# Side-chain recognition between a helical minibinder and a bacterial pleckstrin homology domain protein

The target, a pleckstrin homology domain-containing protein from Candidatus Doudnabacteria: MNIDNEHWEQLKENLNGKFEIIEDTTEDLMMDTGEGEIKSGEQNVLIVKTPMGEIKVVREVKPKVLDKKTIFSHRQGQSAQTEYKFSATEKTYKLRLYKQDDMGEWQELNEESLKGMI

The starting binder, 74 residues in three helices: QEEEEEEEEEEEEEEEEFRRFYRLLERGAMSKAELEELADVAADRMKNMEGMSERLKRRFPALSLLVIIIMSRQ

A model of the two together, with the target as the first chain:
């Protein structure tokens, strides 16, 4: 399921009604092209203080991939290259959750793990 | 002794209530209004967790978070 802007704003309102949002930022997603980094999308990051600890809620926003082409080298020892064509208007979204462990590291918390805590 | 029995009955009632909420959530066919009610109950429980078992102290925050995520998909 995609979480578009309307659903993301609703999620933030619902979280703020039950927990304390202590961070709300937007970060660029970068892709290494071998010749430098380019922006591949962005992510919205929330850190929420809960009775079970700090939870990071991330929405990754990337352009929809319209075409993918693998370019093979005819010369031995050269790696294959991948060429992408992106939509100018359509987006894809992915929701990720993380919980901070005892070492201070963020560990991904999927829906299955969350149900196991219940 | 009577006080101990009352405390055990209260904890048993809380566990039964929690199981009832969990079963509703597992069905996956809850309306937005029902999800909001469930989230409100969990949030209310979180306001007074002193005296709850460690299991319940963990479960209500997790339940509230899960419900909020599910609601965001509707």
């Amino acid at each position: 399921m995609n979480i578009d802007n309307e659903h993301w704003e609703q999620l933030k309102e619902n979280l703020n009604g039950k927990f304390e949002i202590i961070e709300d930022t937007t970060e660029d997603l970068m892709m290494d092209t071998g010749e430098g980094e380019i922006k591949s999308g962005e992510q919205n990051v929330l850190i929420v203080k809960t009775p079970m600890g700090e939870i990071k809620v991330v929405r990754e926003v990337k352009p929809k991939v319209l075409d993918k082409k693998t370019i093979f080298s005819h010369r031995q020892g050269q790696s294959a290259q991948t060429e992408y064509k992106f939509s100018a208007t359509e987006k894809t979204y992915k929701l990720r959750l993380y919980k901070q462990d005892d070492m201070g590291e963020w560990q991904e918390l999927n829906e299955e793990s969350l149900k196991g805590m219940i | 002794q009577e006080e101990e029995e009352e405390e055990e009955e209260e904890e048993e009632e809380e566990e039964e209530e929690f199981r009832r909420f969990y079963r509703l959530l597992e069905r996956g066919a809850m309306s937005k209004a029902e999800l909001e009610e469930l989230a409100d109950v969990a949030a209310d429980r979180m306001k007074n967790m002193e005296g709850m078992s460690e299991r319940l102290k963990r479960r209500f925050p997790a339940l509230s978070l899960l419900v909020i995520i599910i609601m965001s998909r509707q």

The site on the target was largely nonpolar. It included the helix carrying Gln10, Leu11, Asn14, Leu15 and Lys18, the loop residues Phe19, Pro51 and Met52, the strand residues Ile55 and Leu97, and both chain ends, Met1 and the stretch from Glu111 to Ile118. The binder's third helix supplied most of the starting contacts.

Nothing was assayed; all structures and effects on binding are a model's predictions. Each mutant was made from, and compared with, the best design so far, called the parent sequence. Mutations always refer to the binder.

1. Y22W/L63A/L66I was predicted to destabilize the complex. Binder Tyr22, Leu63 and Leu66 had all rested against target Ile118, and Leu66 also reached target Glu111, Leu114 and Lys115. The mutant could not be placed reliably, so its contacts are unknown. Reshaping three neighbors of one nonpolar side chain may have spoiled their joint fit.

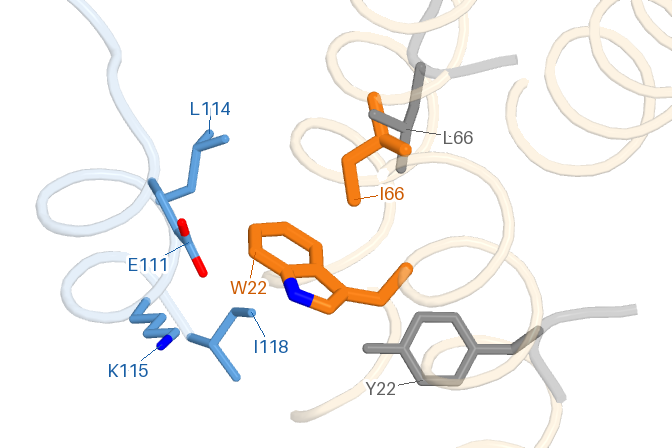
L66I and Y22W near target Glu111, Leu114, Lys115 and Ile118, with old side chains in gray, new ones in orange and target residues in blue. Throughout, dashed lines are the polar contacts of just the one model drawn; the description keeps to bonds found in a majority of the models.

2. Y22K/S64A/R73L was favored by the calculation and became the parent sequence. Binder Lys22 kept the tyrosine's contact with target Ile118 and added a hydrogen bond to its backbone. In the third helix, Ala64 lay against target Phe19 as the serine had, while Leu73 gave up the arginine's salt bridge to target Glu111 and covered target Met1 and Ile3. Binder Met71 and Ser72 also engaged target Asn14. The new hydrogen bonds and nonpolar contacts plausibly outweighed the lost ion pair, though no single mutation can be credited.

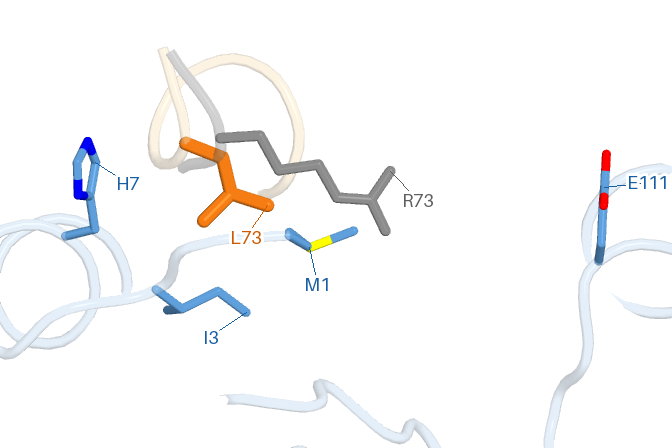
R73L with target Met1, Ile3, His7 and Glu111.

3. I68T was expected to enhance affinity and was carried forward. The isoleucine, in the third helix, had touched target Asn14, Leu15, Lys18 and Phe19; threonine kept only Asn14 and Leu15, and binder Leu66 drew away from target Leu114. These losses do not explain the gain. A smaller, partly polar side chain may simply have sat more comfortably beside the target's asparagine and lysine.

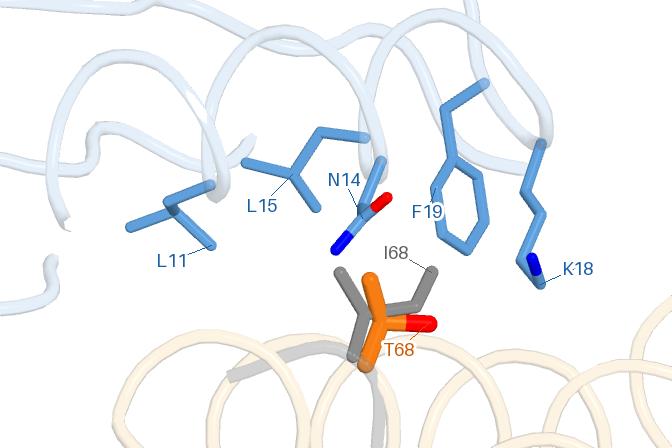
I68T with target Leu11, Asn14, Leu15, Lys18 and Phe19.

4. With A39Q/L66D/I69V, computed binding went down sharply, and no dependable binding arrangement emerged. In the parent sequence, Ala39 had grazed target Lys18, Leu66 had grazed target Ile118, and Ile69 had lain against target Leu11 and Leu97. Aspartate would bring a charge to a nonpolar surface and valine would shorten a hydrophobic contact, either of which could be costly.

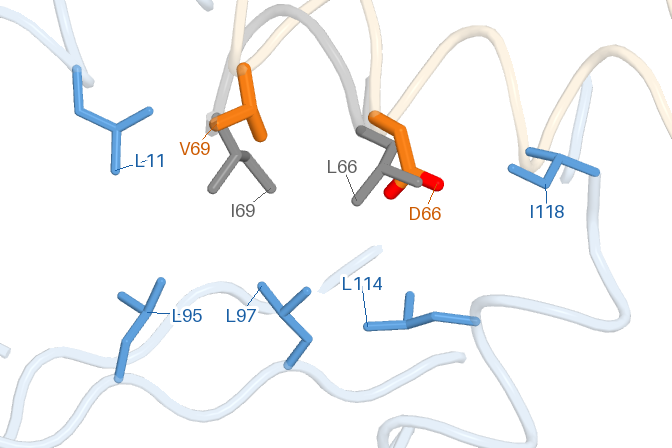
I69V and L66D, overlaid on the parent's pose, with target Leu11, Leu95, Leu97, Leu114 and Ile118.

5. A43L/R58M/L73F was strongly disfavored by the calculation. Binder Leu43 still met target Lys18, Met58 made fuller contact with target Met52 than the arginine had, and Phe73 spread from target Ile3 onto Met1 and His7. The contacts leave the result unexplained, although added bulk at positions 43 and 73 may have strained the fit.

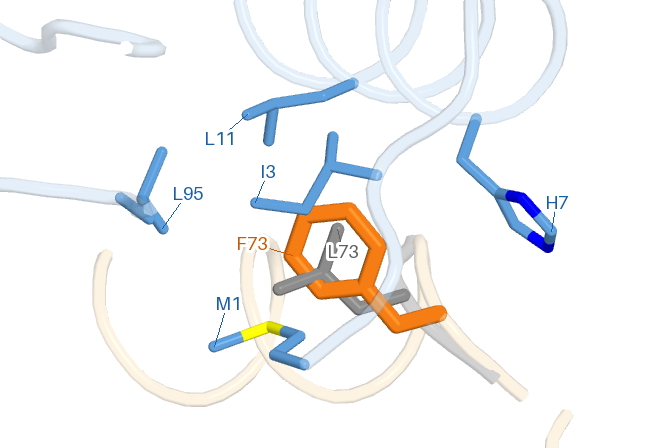
L73F with target Met1, Ile3, His7, Leu11 and Leu95.

6. K22Y/A62L/Q74Y was predicted to destabilize the complex severely. Restoring tyrosine at position 22 removed the hydrogen bond to the backbone of target Ile118. Binder Leu62 added target Leu114 to the alanine's partners, Met52 and Met117, but binder Leu65 lost target Met52, and binder Glu26 came near the like-charged target Glu111. The terminal Tyr74, like the glutamine, only brushed target His7. The lost bond, crowding and repulsion may all have contributed.

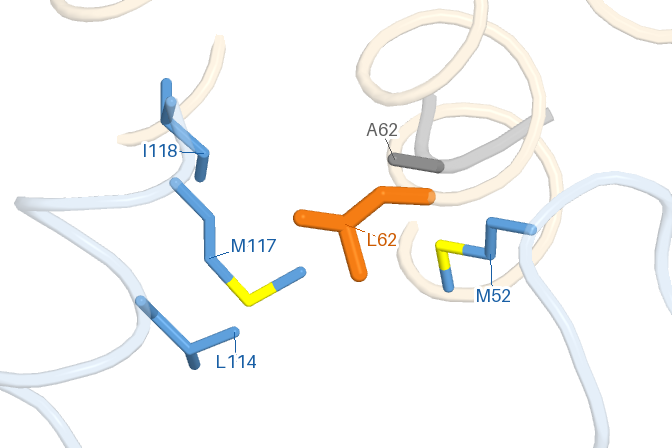
A62L with target Met52, Leu114, Met117 and Ile118.

7. F18L/A39L/D40P was expected to reduce affinity greatly, and the mutant's position on the target was uncertain. Binder Phe18 had leaned on target Ile118, while Ala39 had skimmed target Lys18 and Asp40 had formed a salt bridge with it. Proline cannot make that ion pair and, lacking an amide hydrogen, may also have distorted the second helix.

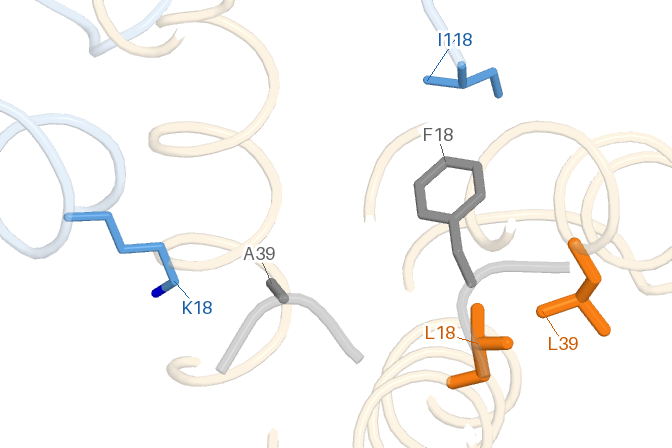
F18L and A39L, overlaid on the parent's pose, with target Lys18 and Ile118.

8. E10N left computed binding essentially unchanged and was not kept. Neither glutamate nor asparagine at this first-helix position made a lasting contact with the target, so the charge there appeared to matter little.

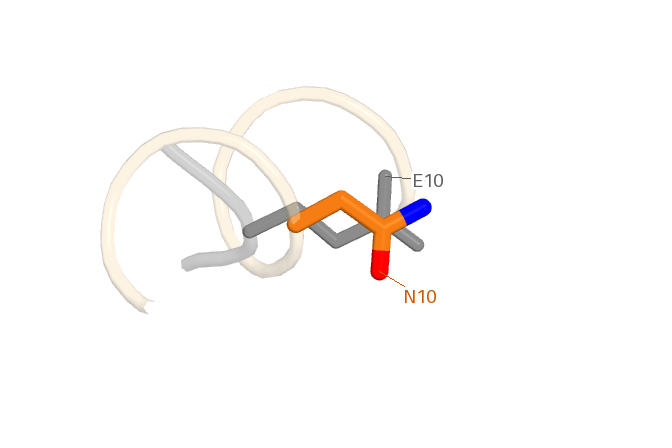
E10N, with no target residue close enough to be drawn.

9. For F18T/R59Q/L63W, computed binding fell steeply. Binder Thr18 lost the phenylalanine's contact with target Ile118, and both Gln59 and the unchanged Lys22 lacked the earlier hydrogen bonds to that residue's backbone. Binder Trp63 made such a bond and, with Leu25, pressed against target Ile118, while Met71 left target Asn14. The new contacts apparently did not make up for the original arrangement around the target's C-terminus.

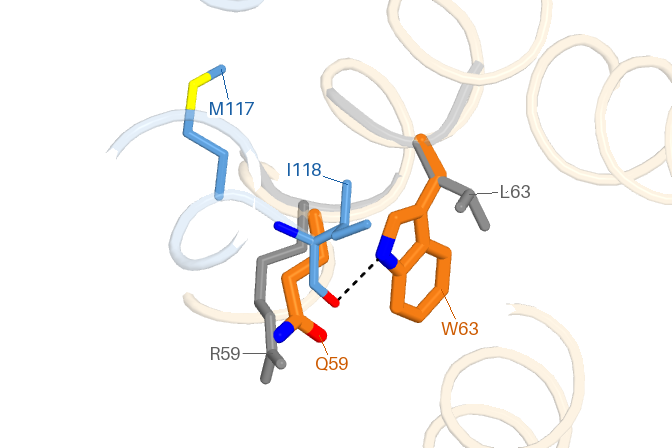
R59Q and L63W with target Met117 and Ile118.

10. The calculation disfavored R59K/L66Q/L73E. Binder Lys59 preserved the arginine's hydrogen bond to the backbone of target Ile118 and added one to Met117. Gln66 remained marginal to the interface, and Glu73 touched target Met1 in place of Ile3. Elsewhere, binder Asp40 lost its salt bridge to target Lys18, and binder Met46 and Met71 left target Pro51 and Asn14, respectively. Replacing two leucines with polar residues may have loosened the interface.

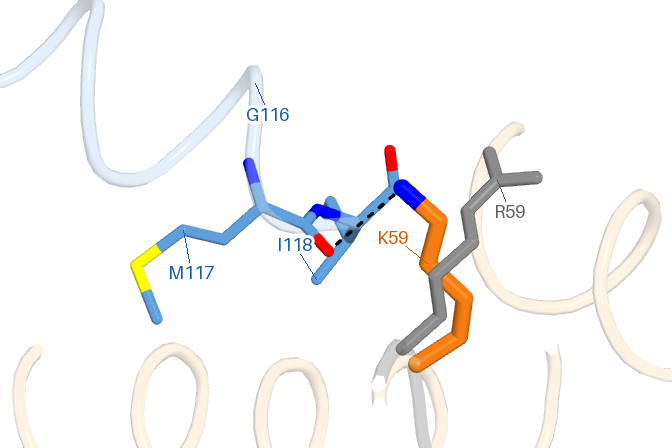
R59K with target Gly116, Met117 and Ile118.

11. E54R was predicted neither to stabilize nor to destabilize the complex appreciably, and the parent sequence stood. The mutation reversed a charge early in the third helix, but neither side chain engaged the target consistently.

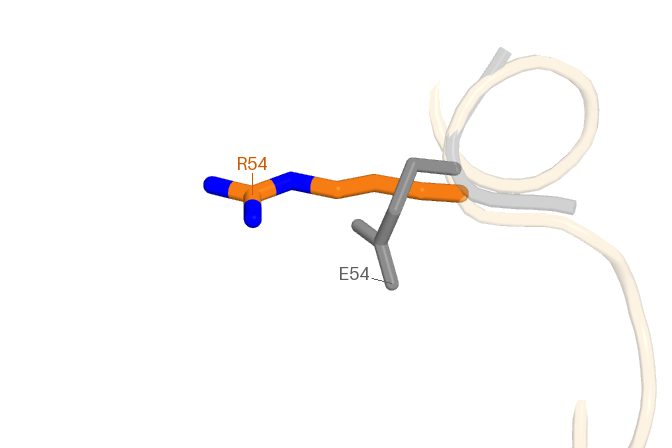
E54R, with no target residue within drawing range.

12. A33E was expected to leave affinity about the same and was set aside. Alanine and glutamate at this second-helix position both stayed clear of the target, so the added charge had no evident partner there.

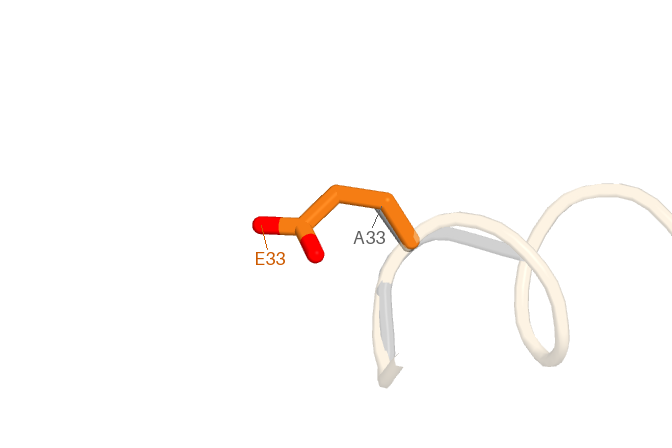
A33E, with no target residue near enough to show.

13. E54R/P61L/M71S was predicted to stabilize the complex and became the parent sequence. Binder Leu61 exchanged the proline's contact with target Pro51 for Phe19 and Thr50, while keeping Met52. Arg54 now reached target Met52, though close to the like-charged target Lys99, and Ser71 had only a slight hold on target Asn14. In the second helix, Asp40, Ala43 and Met46 gained contacts with target Lys18, Phe19 and Met52, respectively, while binder Met49, Ala62 and Leu65 lost some in the same region. Leucine may have filled this patch better and regularized the third helix. Since E54R alone was neutral, the gain probably required at least one of the other mutations.

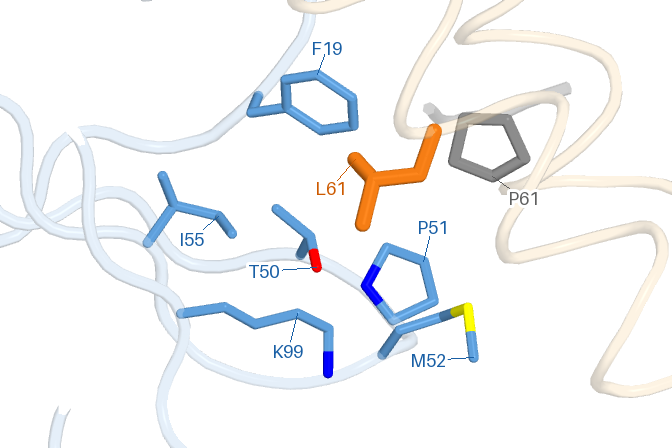
P61L with target Phe19, Thr50, Pro51, Met52, Ile55 and Lys99.

14. E7Q/L25I/R59A sent computed binding down. Binder positions 7 and 25, in the first helix, stayed off the target before and after. Ala59 could not replace the arginine's hydrogen bond to the backbone of target Ile118, and binder Lys22 lost its own bond there too. Weaker anchoring of the target's C-terminus was a plausible contributor.

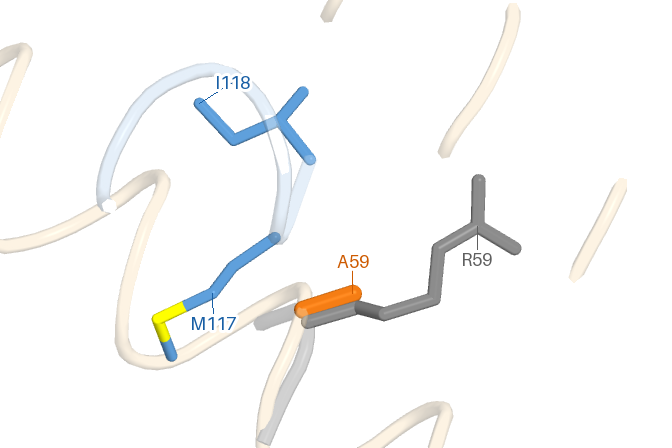
R59A with target Met117 and Ile118.

15. L56I was neither favored nor disfavored by the calculation and was not retained. It moved the branch point of a third-helix side chain that had no persistent contact with the target in either form.

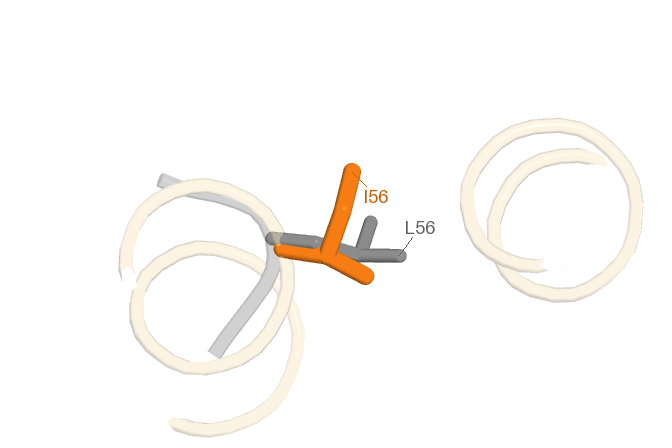
L56I, with no target residue close enough to appear.

16. L25I/R59A/I70K was expected to reduce affinity markedly. Binder positions 59 and 22 again lost their hydrogen bonds to target Ile118, and this time Leu63 also withdrew from it. Positions 25 and 70 remained off the target. The mutant differed from mutant 14 only in keeping Glu7 and carrying Lys70, so the larger loss may reflect a charge disturbing the binder's own packing.

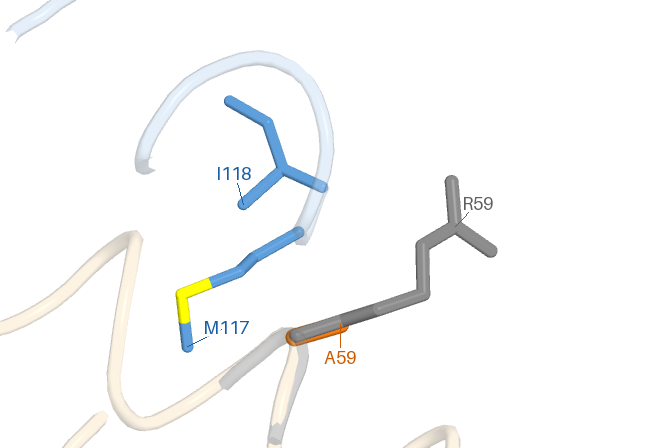
R59A beside target Met117 and Ile118.

17. R54L/R59H/L61A made little difference to computed binding, and the parent sequence was kept. Binder Leu54 shed the repulsion with target Lys99 but left target Met52, His59 lost the bond to target Ile118, and Ala61 met target Pro51 and Met52 in place of the leucine's wider patch. Binder residues 39, 40 and 43 also lost contacts with target Lys18 or Phe19. New backbone hydrogen bonds, from binder Lys47 to target Gly17 and from binder Arg58 to target Pro51, may have compensated.

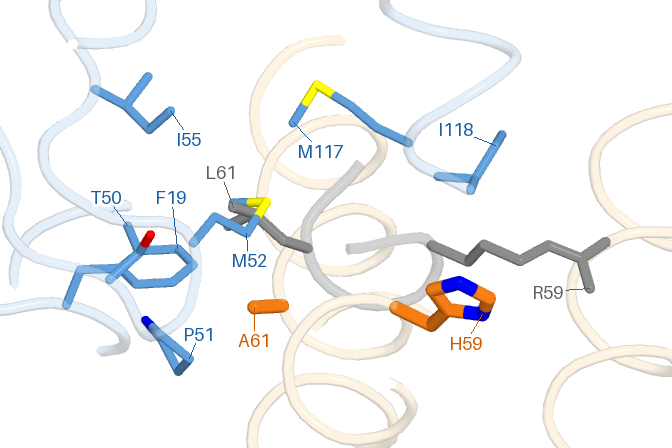
L61A and R59H with target Phe19, Thr50, Pro51, Met52, Ile55, Met117 and Ile118.

18. D40T/M46L/R59A was expected to leave affinity roughly level and was not adopted. Binder Thr40 lost the salt bridge to target Lys18, but binder Glu36 took it over and also hydrogen-bonded to target Asn14. Leu46 kept target Phe19 and Pro51 but not Met52, and binder Lys47 and Leu61 left target Phe19. Ala59 again lacked the bond to target Ile118, although Lys22 retained its own. Arg59 thus seemed dispensable when other polar contacts were kept or gained.

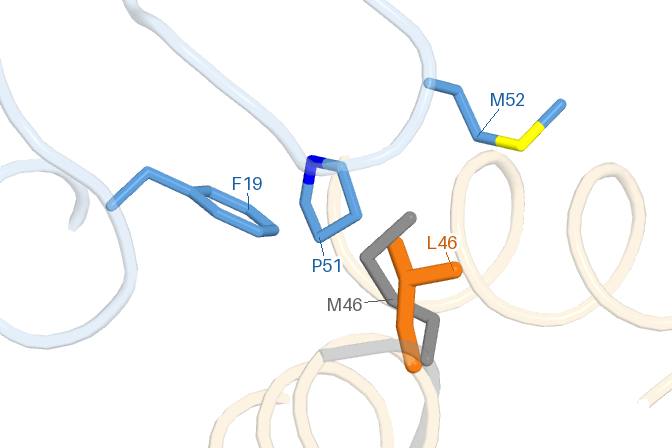
M46L with target Phe19, Pro51 and Met52.

The best design was mutant 13, carrying Y22K/E54R/P61L/S64A/I68T/M71S/R73L relative to the start. Its interface was modelled with confidence, and it was predicted to bind far better than the starting binder.

Its sequence: QEEEEEEEEEEEEEEEEFRRFKRLLERGAMSKAELEELADVAADRMKNMEGMSRRLKRRFLALALLVTIISSLQ

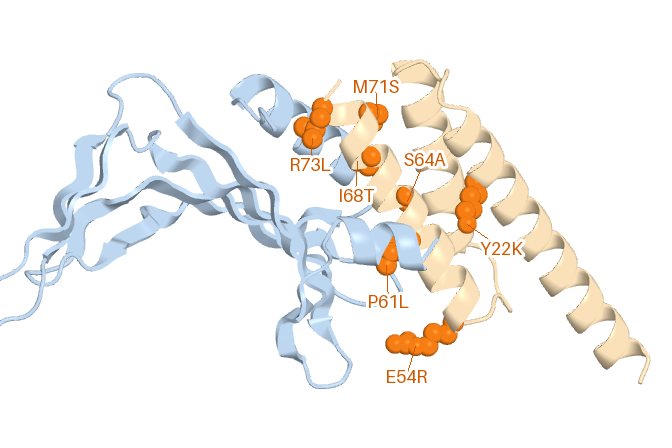
The whole final complex, with the target in pale blue, the binder in pale orange and side chains that differ from the start as orange spheres.

The predictions favored a binder whose third helix laid moderately sized nonpolar side chains along the target: Leu61 against target Phe19, Thr50 and Met52, Leu65 against Ile55, Leu66 against Leu114, Ile69 against Leu95 and Leu97, and Leu73 against Met1, Ile3 and His7. Beside target Asn14 they favored small hydroxyl-bearing residues, Thr68 and Ser72, with Thr68 the only gain traced to a single mutation. The second helix offered target Lys18 a carboxylate, from Asp40 or alternatively Glu36, and covered target Phe19 and Pro51 with Met46. Target Ile118 was best served by nonpolar contact from binder Phe18 and Leu63 and by hydrogen-bond donors to its backbone, Lys22 and Arg59; every mutant seen to lose the Lys22 bond was disfavored.

The calculations argued against extra bulk at binder positions 43, 62 and 63, an aromatic or acidic residue at 73, polar residues at 66, lysine at 70 and proline within the second helix, although each was tested only alongside other mutations. Single mutations away from the interface made little predicted difference, and more contact did not by itself mean better computed binding.